# Reading a nanobody interface on ribosomal protein L21

A phenylalanine is the most distinctive residue of this site: a broad aromatic ring on a strand, with aliphatic side chains on one side and polar or charged ones on the other. The protein is 50S ribosomal protein L21 from Candidatus Legionella polyplacis, a component of the large ribosomal subunit. The binder is a nanobody, which reaches its target mainly through three loops, CDR1, CDR2 and CDR3. Structures and binding effects alike are computed here; nothing was measured in a laboratory.

Target sequence: MNAVILLGGKQYSIKIGDLLIVELLSVKIKKELNIKDVLLIFDNNKCLIGNPFVQNSFVKIKILEHLKHDKITVLKFKRRKHYIKRFGHRQCCTKIQVLDINYNNS

Starting nanobody: QVQLAESGGGLVQAGGSLRLSCAASGRGFDPIALGWFRQAPGKERDFVAGIVFIDGETYYADSVKGRFTITRDNYKNTLYLQMDSLKPEDTAVYYCKGLYMNRRTRRPPAVWGQGTLVTVSS

Folding the sequences together gives this model.
């Protein structure tokens, strides 16, 4: 069973049990929440496509951690032996686990 | 407006092959997912195969796994279904379906094609 969700303005293709990195969510670590913006679900010979979202569906997720990704630091290491200049850029994101994909097959 | 047009259906003998095409037309839309469905007479429309655009993952109904292959040409906006080892039970009208994101309105319309008949004779 697979779904595509809209989360923070981005689409994610997900399965139950997936671990993924998404754009930062303002939600406490270890909290579970239900994502209702489900664009489609593939389930055992069935395809549920939203208009715009699949009604009576949700994807349950768990917030695992909030991360800052550092880019590789470009070192300006000159011949001036004791001078190291570092540049860093961080991108904030959230690691989540997909716990469940639920829908009412009506 | 996105419009879908199927082609490639016809009569084929059991064990034969066909390739279905689904051409998409329209501007200002990004595909989310594309798929093939089929409807035998007197039956509901059943899922056959699908592809998700953002990761390229493909999905197949159990009845067609190993025999059918879904592919997509992003340049031509065309979805293909290669059907090999065809059986009489594959006889149906085949429809393509697309879920798209409208870039301007940010709404994801779902669109059906008109269908193309596939007949597999014994």
């Amino acid at each position: 069973m697979n779904a595509v969700i809209l989360l923070g303005g981005k689409q994610y293709s997900i399965k139950i049990g997936d671990l993924l990195i998404v754009e930062l969510l303002s939600v406490k670590i270890k909290k579970e929440l239900n994502i209702k913006d489900v664009l489609l679900i593939f389930d055992n010979n069935k395809c549920l496509i939203g208009n715009p979202f699949v009604q009576n569906s949700f994807v349950k997720i768990k917030i695992l951690e909030h991360l800052k990704h550092d880019k590789i630091t470009v070192l300006k290491f000159k011949r001036r032996k004791h001078y190291i200049k570092r540049f860093g850029h961080r991108q904030c994101c959230t690691k989540i686990q997909v716990l469940d994909i639920n829908y009412n097959n009506s | 407006q996105v419009q879908l047009a199927e082609s490639g259906g016809g009569l084929v003998q059991a064990g034969g092959s066909l390739r279905l095409s689904c051409a998409a037309s329209g501007r200002g839309f990004d595909p989310i997912a594309l798929g093939w469905f089929r409807q035998a007479p007197g039956k509901e429309r059943d899922f056959v195969a699908g592809i998700v655009f953002i990761d390229g993952e493909t999905y197949y109904a159990d009845s067609v796994k190993g025999r059918f292959t879904i592919t997509r040409d992003n340049y031509k906006n065309t979805l293909y279904l290669q059907m090999d080892s065809l059986k009489p039970e594959d006889t149906a009208v085949y429809y393509c379906k697309g879920l798209y994101m409208n870039r301007r309105t940010r709404r994801p319309p779902a669109v059906w094609g008109q269908g193309t008949l596939v007949t597999v004779s014994s």

Residues are numbered sequentially along each chain as shown. The phenylalanine is target Phe42. Target Val4, Leu6, Leu39, Leu40 and Ile49 supply greasy surface, while Asn2, Gln11, Ser13 and Lys15 offer polar or charged partners. A loop from Gly50 to Phe53 borders the site.

In the starting model, binder Ile32 in CDR1 packed against target Gln11 and Leu39. CDR2 covered Val4, Ser13 and Phe42, and CDR3 lay over Leu39, Ile49 and Pro52. This design was the first baseline. Each variant below is compared with the baseline of its moment, and its changes are kept only where stated.

## CDR2 and its neighbors over Val4 and Leu40

The first variant was Val52Tyr/Arg106Glu. In the baseline, Val52 of CDR2 packed against target Val4, and Arg106 of CDR3 only grazed Gly9. Together the changes were predicted to be harmful, so the baseline stood. The model gave no reliable position for the new side chains. Tyrosine's extra bulk may have suited the small Val4 contact poorly.

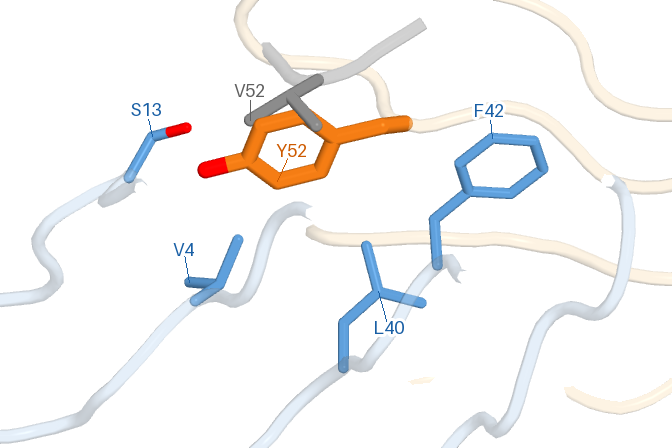
Close-up of Val52Tyr near target Val4, Ser13, Leu40 and Phe42, with the old side chain gray, the new one orange and the target's residues blue. In every panel, a dashed line is a polar contact in that particular model; the text counts only contacts that most of the models share.

Next came Ala33Lys/Gly50Arg. Ala33 of CDR1 lay at the edge of target Leu40, and Gly50 of CDR2 had no lasting contact. This pair was predicted to be severely harmful and was dropped. No dependable pose emerged, but two long, positively charged side chains beside a largely apolar patch are a plausible cause.

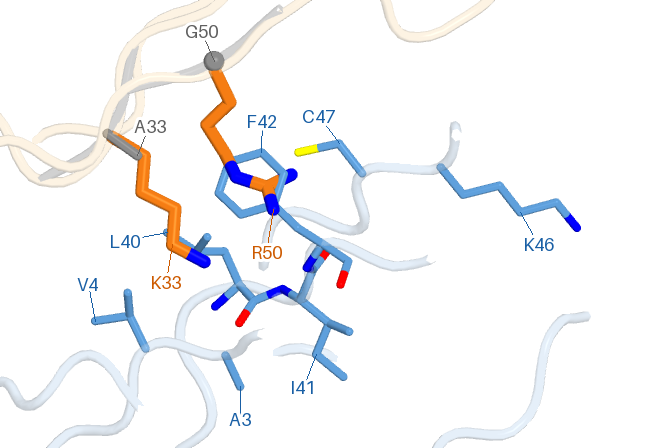
Ala33Lys and Gly50Arg, with the variant laid onto the earlier design's pose, near target Leu40, Phe42, Lys46 and Cys47.

## Position 55, facing Ser13

In Asp55Lys/Met101Asn, the changes fell in CDR2 and CDR3. Asp55 had hydrogen-bonded to target Ser13, while Met101 touched Gln11 only lightly. The variant was predicted to be harmful, and the baseline was retained. Yet Lys55 packed on Ser13, hydrogen-bonded to its backbone and formed a salt bridge with Asp18, and Asn101 hydrogen-bonded to Gln11. Elsewhere, binder Ile32 lost Leu39, Val52 lost Val4 and Leu99 lost Ile49. The new polar contacts perhaps did not repay that lost apolar packing.

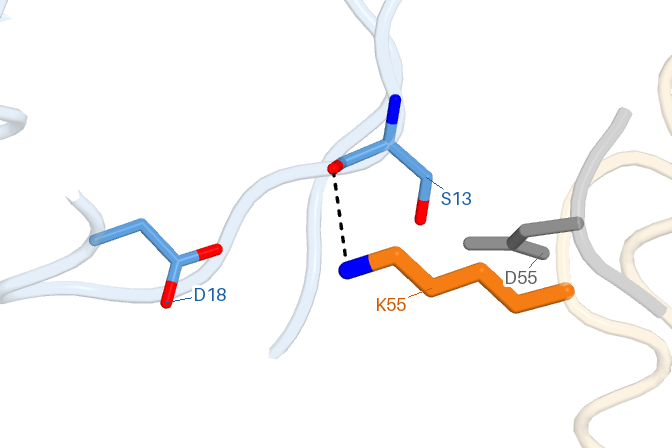
Close-up of Asp55Lys with target Ser13 and Asp18.

Asp55Gly/Met101Phe/Ala110Lys altered the same two positions, plus Ala110 of CDR3, which sat at the margin of target Ile49 and Gly50. This combination, too, was predicted to be harmful, and it was not kept. Its new contacts could not be read with confidence. Glycine has no side chain with which to replace the aspartate's bond to Ser13, which may be part of the cost.

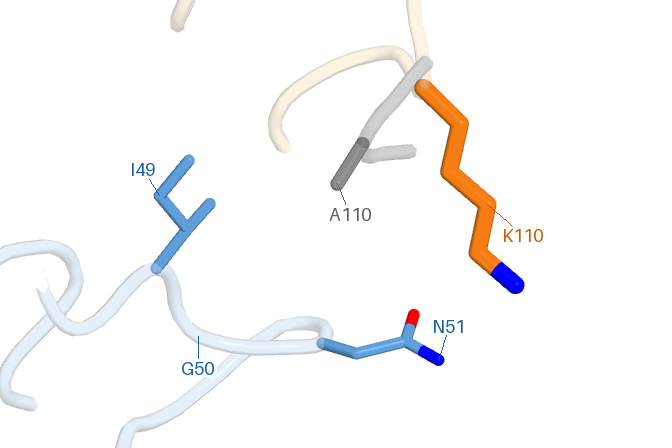
Close-up of Ala110Lys with target Ile49, Gly50 and Asn51.

Asp55Phe/Ala110Asn again replaced the residue bonded to Ser13 and the small one beside Ile49 and Gly50. The predicted harm was large, leaving the baseline as it was. The modelled pose was too uncertain to interpret. Phenylalanine cannot make a side-chain hydrogen bond like the aspartate's, a likely handicap beside a serine.

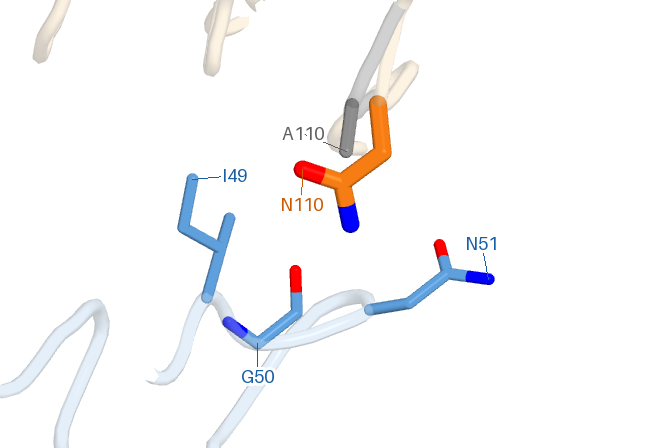
Ala110Asn, with the variant laid onto the earlier design's pose, near target Ile49, Gly50 and Asn51.

## Position 59, beside Asn2 and Phe42

Ile54Glu/Tyr59Arg changed two CDR2 residues. Ile54 packed against target Gln11, Tyr12 and Ser13; Tyr59 hydrogen-bonded to Asn2 and packed on both Asn2 and Phe42. The variant was predicted to be harmful and was set aside. Glu54 kept only a faint contact with Ser13, and Arg59 held Phe42 but not Asn2. Glu57 and Lys97 gained hydrogen bonds, to Asn2 and to the backbone of Ile49, while Ile32, Val52 and Asp55 lost their contacts with Leu39, Val4 and Ser13. Exchanging an apolar isoleucine for a charged glutamate probably weakened the packing.

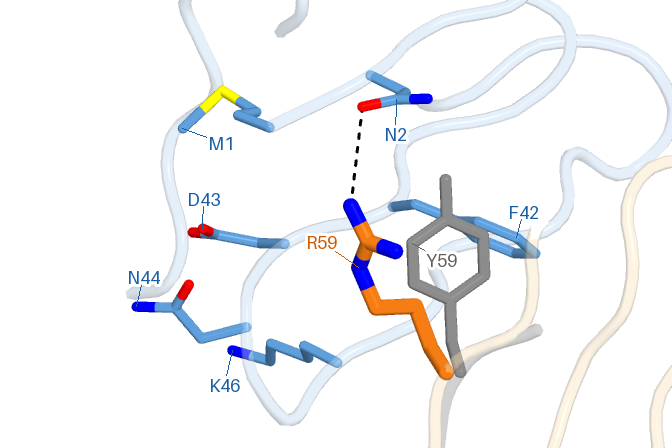
Tyr59Arg, with the old binder laid onto the new pose, near target Asn2, Phe42, Asp43, Asn44 and Lys46.

Leu34Met/Tyr59Asn paired a CDR1 residue without steady target contact with the same tyrosine over Asn2 and Phe42. These changes were predicted to be helpful, and both were carried forward into a new baseline. Met34 still had no lasting contact. Asn59 kept the hydrogen bond to Asn2 and the packing on Phe42, while neighboring Glu57 gained a salt bridge with target Lys15. That pairing of opposite charges may have contributed, though the two changes were never separated.

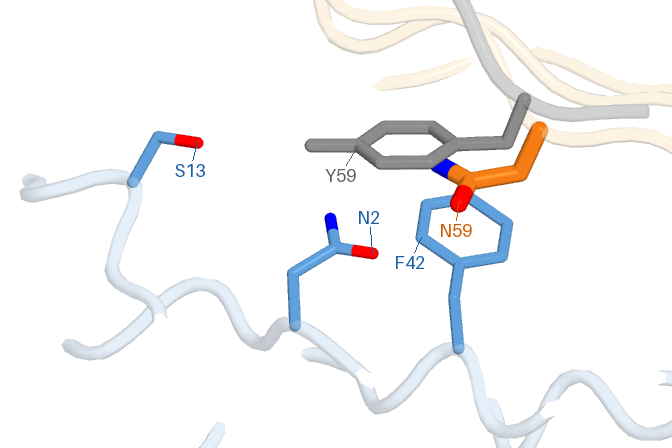
Close-up of Tyr59Asn with target Asn2, Ser13 and Phe42.

## CDR2 and CDR3 across the central strands

Ala33Pro/Leu99Lys/Ala110Ile reached into CDR1 and CDR3. Ala33 skirted target Leu40, Leu99 packed on Leu39 and Ile49, and Ala110 skimmed Ile49 and Gly50. The combination was predicted to be severely harmful, and none of it was kept. No trustworthy contacts could be assigned. Lysine's charge was likely a poor match for the aliphatic surface under position 99.

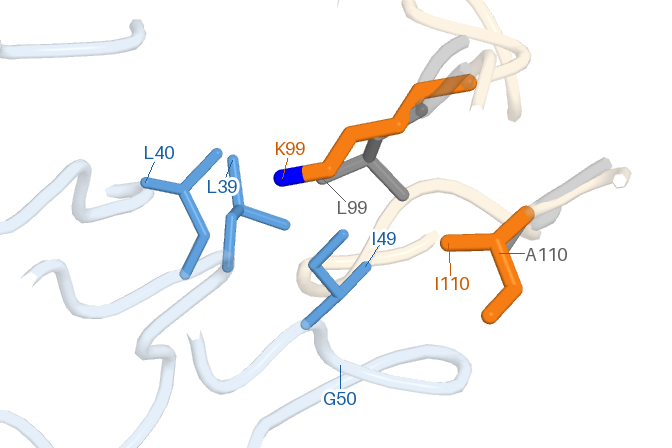
Leu99Lys and Ala110Ile, with the variant laid onto the earlier design's pose, near target Leu39, Leu40, Ile49 and Gly50.

In Gly50Ala/Asp55Lys, the CDR2 glycine had brushed Phe42 and the aspartate had hydrogen-bonded to Ser13. The pair was predicted to be harmless, with no real gain, so the baseline was unchanged. Ala50 now packed on Phe42, and Lys55 on Ser13. Lys97 gained hydrogen bonds to Asn51 and the backbone of Ile49, and Ala110 packed on Asn51. Against this, Phe37 lost Cys47, Phe47 lost Phe42, and Glu57 lost its salt bridge with Lys15. Gains and losses may simply have balanced.

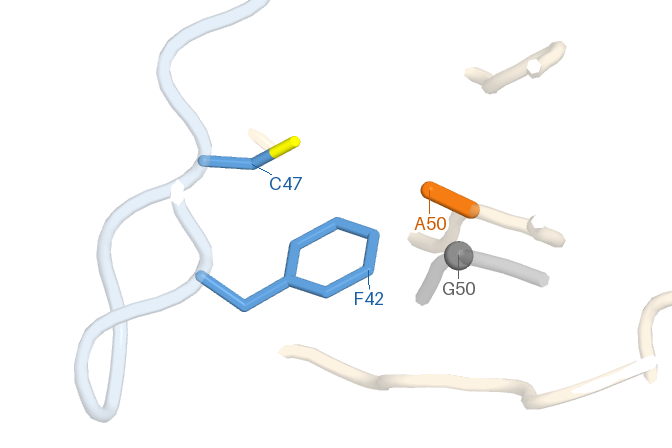
Close-up of Gly50Ala with target Phe42 and Cys47.

Lys97Asn/Leu99Arg/Pro108Ile altered three CDR3 residues. Lys97 packed on target Ile49, Leu99 on Leu39 and Ile49, and Pro108 on Leu39 and Pro52. A large loss was predicted: the variant was judged strongly harmful and was discarded. Its contacts were not reliably resolved. Arginine probably suffered as a charged replacement over the two aliphatic residues.

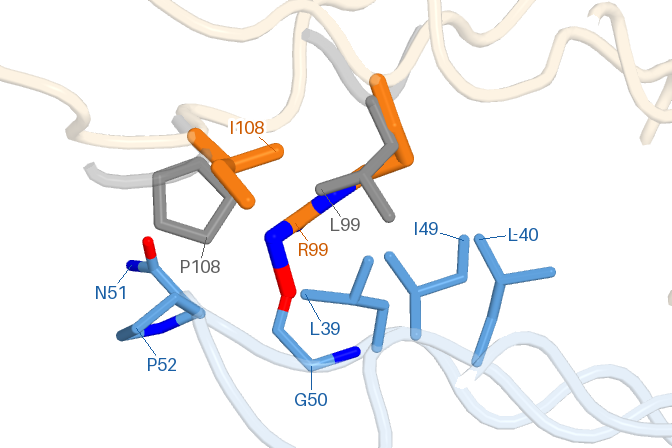
Close-up of Leu99Arg and Pro108Ile with target Leu39, Leu40, Ile49, Gly50, Asn51 and Pro52.

Val52Asp/Asn59Phe/Arg106Leu came next. In the current baseline, Val52 packed on target Val4 and Phe42, Asn59 bonded to Asn2 and packed on Phe42, and Arg106 hydrogen-bonded to the backbone of Gly9. The changes were predicted to be very harmful together, and the baseline remained. The model offered no firm view of the replacements. A negative charge facing Val4 and Phe42 is one likely problem.

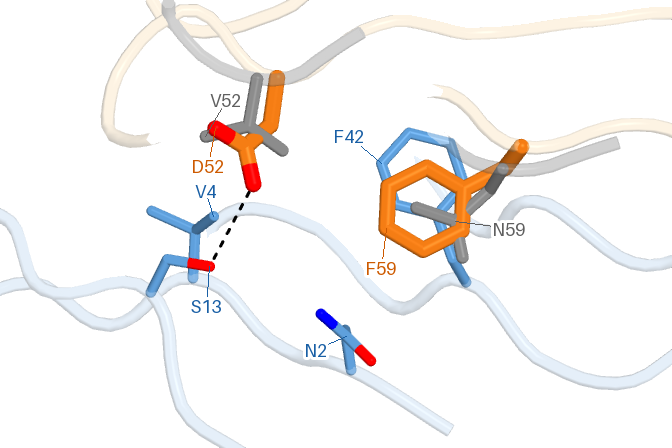
Close-up of Val52Asp and Asn59Phe with target Asn2, Val4, Ser13 and Phe42.

Gly50Ser/Asp55Asn/Leu99Phe changed the glycine near Phe42, the aspartate bonded to Ser13 and the leucine over Leu39 and Ile49. It was predicted to be harmful and was not adopted. Still, Ser50 packed on Phe42, Asn55 kept the bond to Ser13, and Phe99 covered Leu39, Leu40 and Ile49. The visible losses were in the framework, where Phe37 left Ile49 and Phe47 left Phe42 and Lys46. The larger ring at position 99 may have disturbed the packing around it.

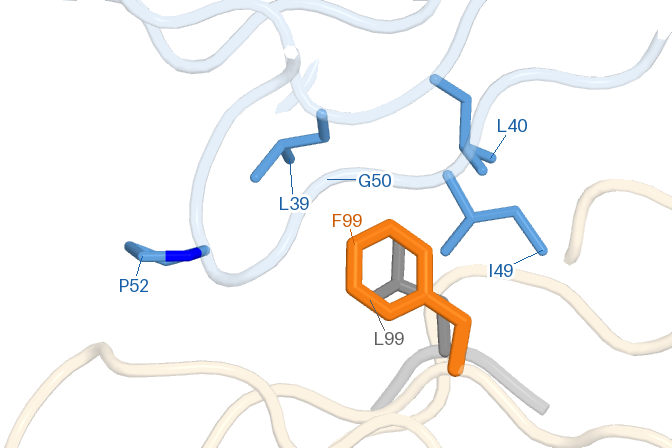
Close-up of Leu99Phe with target Leu39, Leu40, Ile49, Gly50 and Pro52.

## CDR1 and CDR2 around Gln11, Ser13 and Lys15

Ile32Leu/Gly50Glu/Glu57Lys combined one CDR1 change with two in CDR2. Ile32 packed on target Gln11 and Leu39, Gly50 grazed Phe42, and Glu57 formed the salt bridge with Lys15. The prediction was of severe harm, and all three changes were dropped. No secure pose was available. Lys57 would have set positive charge against positive Lys15, a probable penalty.

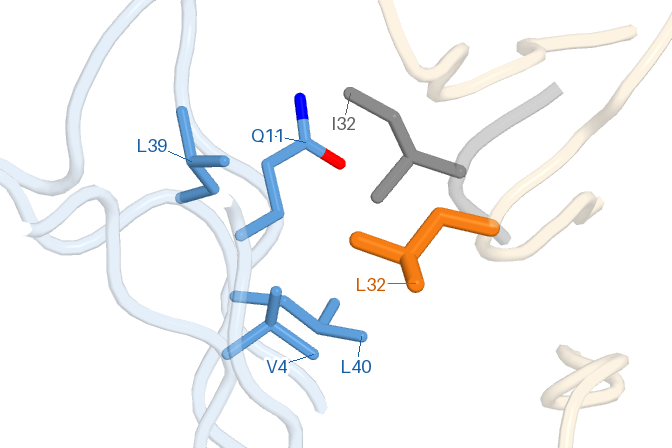
Close-up of Ile32Leu with target Val4, Gln11, Leu39 and Leu40.

In Asp55Ala/Glu57Asp, the two acidic residues of CDR2 had served Ser13 and Lys15 respectively. Changing both was predicted to be harmful, so the baseline held. Ala55 made only slight contact with Ser13, and Asp57 merely skirted Asn2 and Ser13, leaving Lys15 without its salt bridge. Aspartate is shorter than glutamate, which may be why.

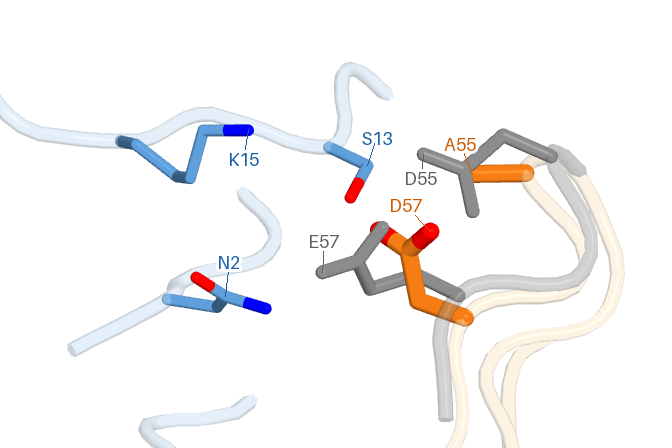
Close-up of Glu57Asp and Asp55Ala with target Asn2, Ser13 and Lys15.

Ile32Gln/Asp55Ser replaced the isoleucine over Gln11 and Leu39 and the aspartate at Ser13. The predicted effect was strongly harmful, and neither change survived. The new contacts were too uncertain to describe. Polar glutamine was probably a weaker partner for Leu39 than isoleucine.

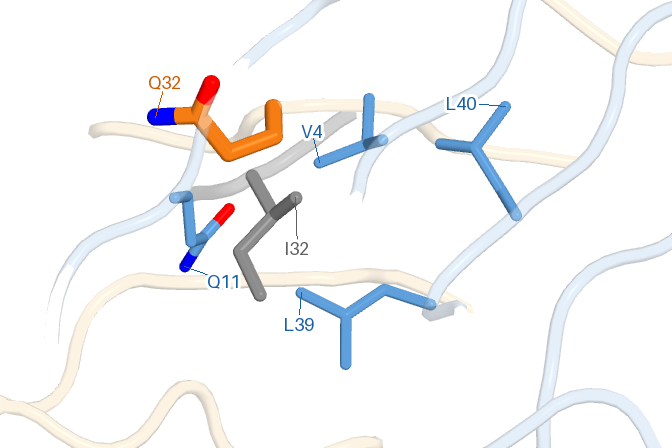
Close-up of Ile32Gln with target Val4, Gln11, Leu39 and Leu40.

## CDR3 along Leu39, Ile49 and Pro52

Val52Ile/Leu99Ile/Pro108Asp joined one CDR2 change to two in CDR3. Val52 packed on target Val4 and Phe42, Leu99 on Leu39 and Ile49, and Pro108 on Leu39 and Pro52. The combination was predicted to be helpful, and all three changes entered the baseline. Ile52 kept both partners; Ile99 held Ile49 and exchanged Leu39 for Leu40; Asp108 was left with a marginal contact to Asn51. Isoleucine's slightly larger apolar side chain may have helped at position 52, but no single change can take the credit.

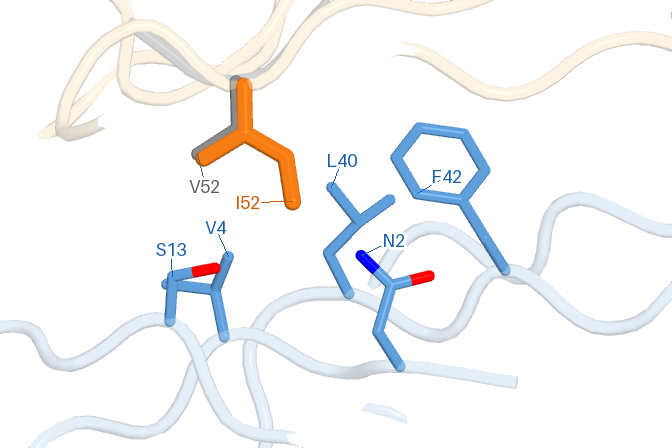
Close-up of Val52Ile with target Asn2, Val4, Ser13, Leu40 and Phe42.

Asn59Tyr/Ile99Leu then restored two residues of the starting design. Asn59 had bonded to target Asn2 and packed on Phe42; Ile99 had packed on Leu40 and Ile49. The pair was predicted to be severely harmful and was rejected. Tyr59 nevertheless kept both of those contacts and also packed on Asn2, while Leu99 covered Leu39 and Ile49. Met101 lost Leu6, but the contacts do not explain so large a drop.

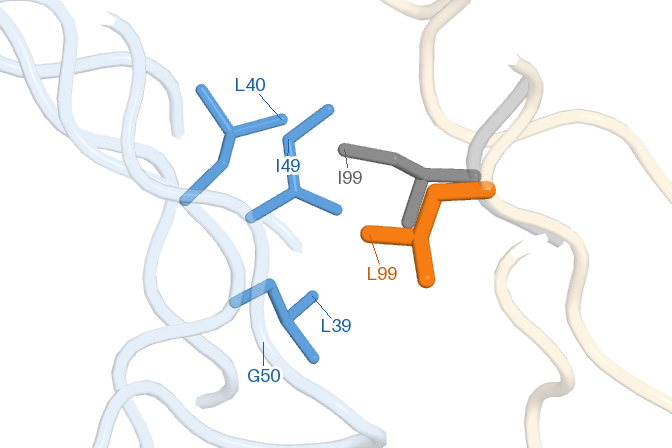
Close-up of Ile99Leu with target Leu39, Leu40, Ile49 and Gly50.

Asp108Pro/Pro109Glu followed in CDR3. Asp108 had only brushed Asn51, and Pro109 had no steady partner. The two changes were predicted to be helpful by a large margin, and both were carried forward. The whole pose shifted. Pro108 packed on target Leu6, Leu39, Pro52 and Phe53, while Glu109 just reached Pro52. Ile52 added Leu40, and Asn59 traded its bond to Asn2 for bonds to the backbone of Asn44 and Lys46. Phe37 and Phe47 lost Cys47 and Phe42. Apolar proline probably suited its new surroundings better than charged aspartate.

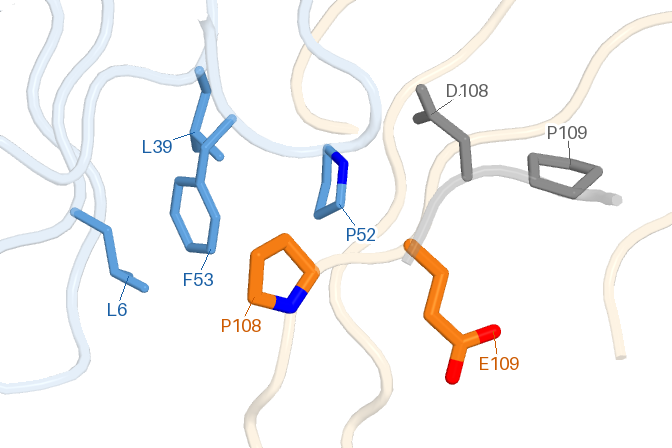
Asp108Pro and Pro109Glu, with the old binder laid onto the new pose, near target Leu6, Leu39, Pro52 and Phe53.

## Positions 57 and 59 around Phe42

Met34Trp/Glu57Tyr/Asn59Asp returned to CDR1 and CDR2. Met34 lay at the fringe of target Ile49, Glu57 bridged to Lys15 and packed on Phe42, and Asn59 packed on Phe42 while bonding to the backbone of Asn44 and Lys46. The variant was predicted to be severely harmful, and the baseline was kept. Trp34 changed little in contact. Tyr57 packed on Asn2 and Phe42, and Asp59 on Phe42 alone. Uncharged tyrosine could not replace the salt bridge to Lys15, a likely part of the loss.

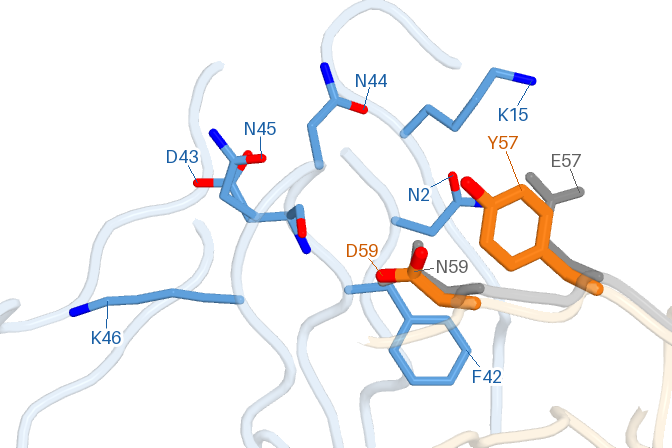
Close-up of Asn59Asp and Glu57Tyr with target Lys15, Phe42, Asn44 and Lys46.

## The assembled interface

The best design overall was the one that gained Asp108Pro/Pro109Glu. Relative to the start, it carries Leu34Met, Val52Ile, Tyr59Asn, Leu99Ile and Pro109Glu; position 108 is proline again. Its predicted improvement over the start is large, and its modelled interface is confident.

Final nanobody: QVQLAESGGGLVQAGGSLRLSCAASGRGFDPIAMGWFRQAPGKERDFVAGIIFIDGETNYADSVKGRFTITRDNYKNTLYLQMDSLKPEDTAVYYCKGIYMNRRTRRPEAVWGQGTLVTVSS

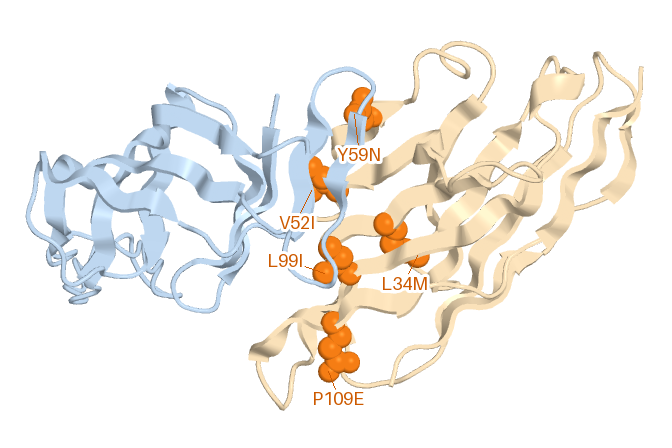
The whole final complex, with the target pale blue, the binder pale orange and the side chains that differ from the start shown as orange spheres.

## What this site wants from a binder

The predictions favor an apolar core. Binder positions 32, 52 and 99 face target Leu39, Leu40, Val4, Phe42 and Ile49, and isoleucine serves at all three in the best design. Charged residues at 52 and 99 appeared only in harmful variants, as did the bulkier tyrosine at 52 and phenylalanine at 99. Leucine or glutamine at 32 fared no better. Because every variant carried several changes, these are patterns rather than isolated effects.

Proline at 108 is favored over the Leu6, Leu39, Pro52 and Phe53 surface, most clearly alongside Glu109. Asp108 was tolerated within one helpful combination, so it is not excluded in every setting.

Around this core, matched polar partners are preferred. Glutamate at 57 can pair with target Lys15; lysine, aspartate and tyrosine there all came in harmful variants. Aspartate at 55 suits Ser13, and no replacement improved on it, although lysine was neutral beside Ala50. Asparagine at 59 can pack on Phe42 while hydrogen-bonding nearby; tyrosine, arginine, phenylalanine and aspartate all belonged to weaker predicted designs. Lys97 is worth keeping for its bonds to Asn51 and the backbone of Ile49 and Gly50.

The advice, then, is to keep compact apolar side chains over the center, place charge only where a partner awaits it, and be wary of bulk at positions 33, 50 and 110, where small residues were retained. A new hydrogen bond is a poor bargain if it costs the packing beneath it.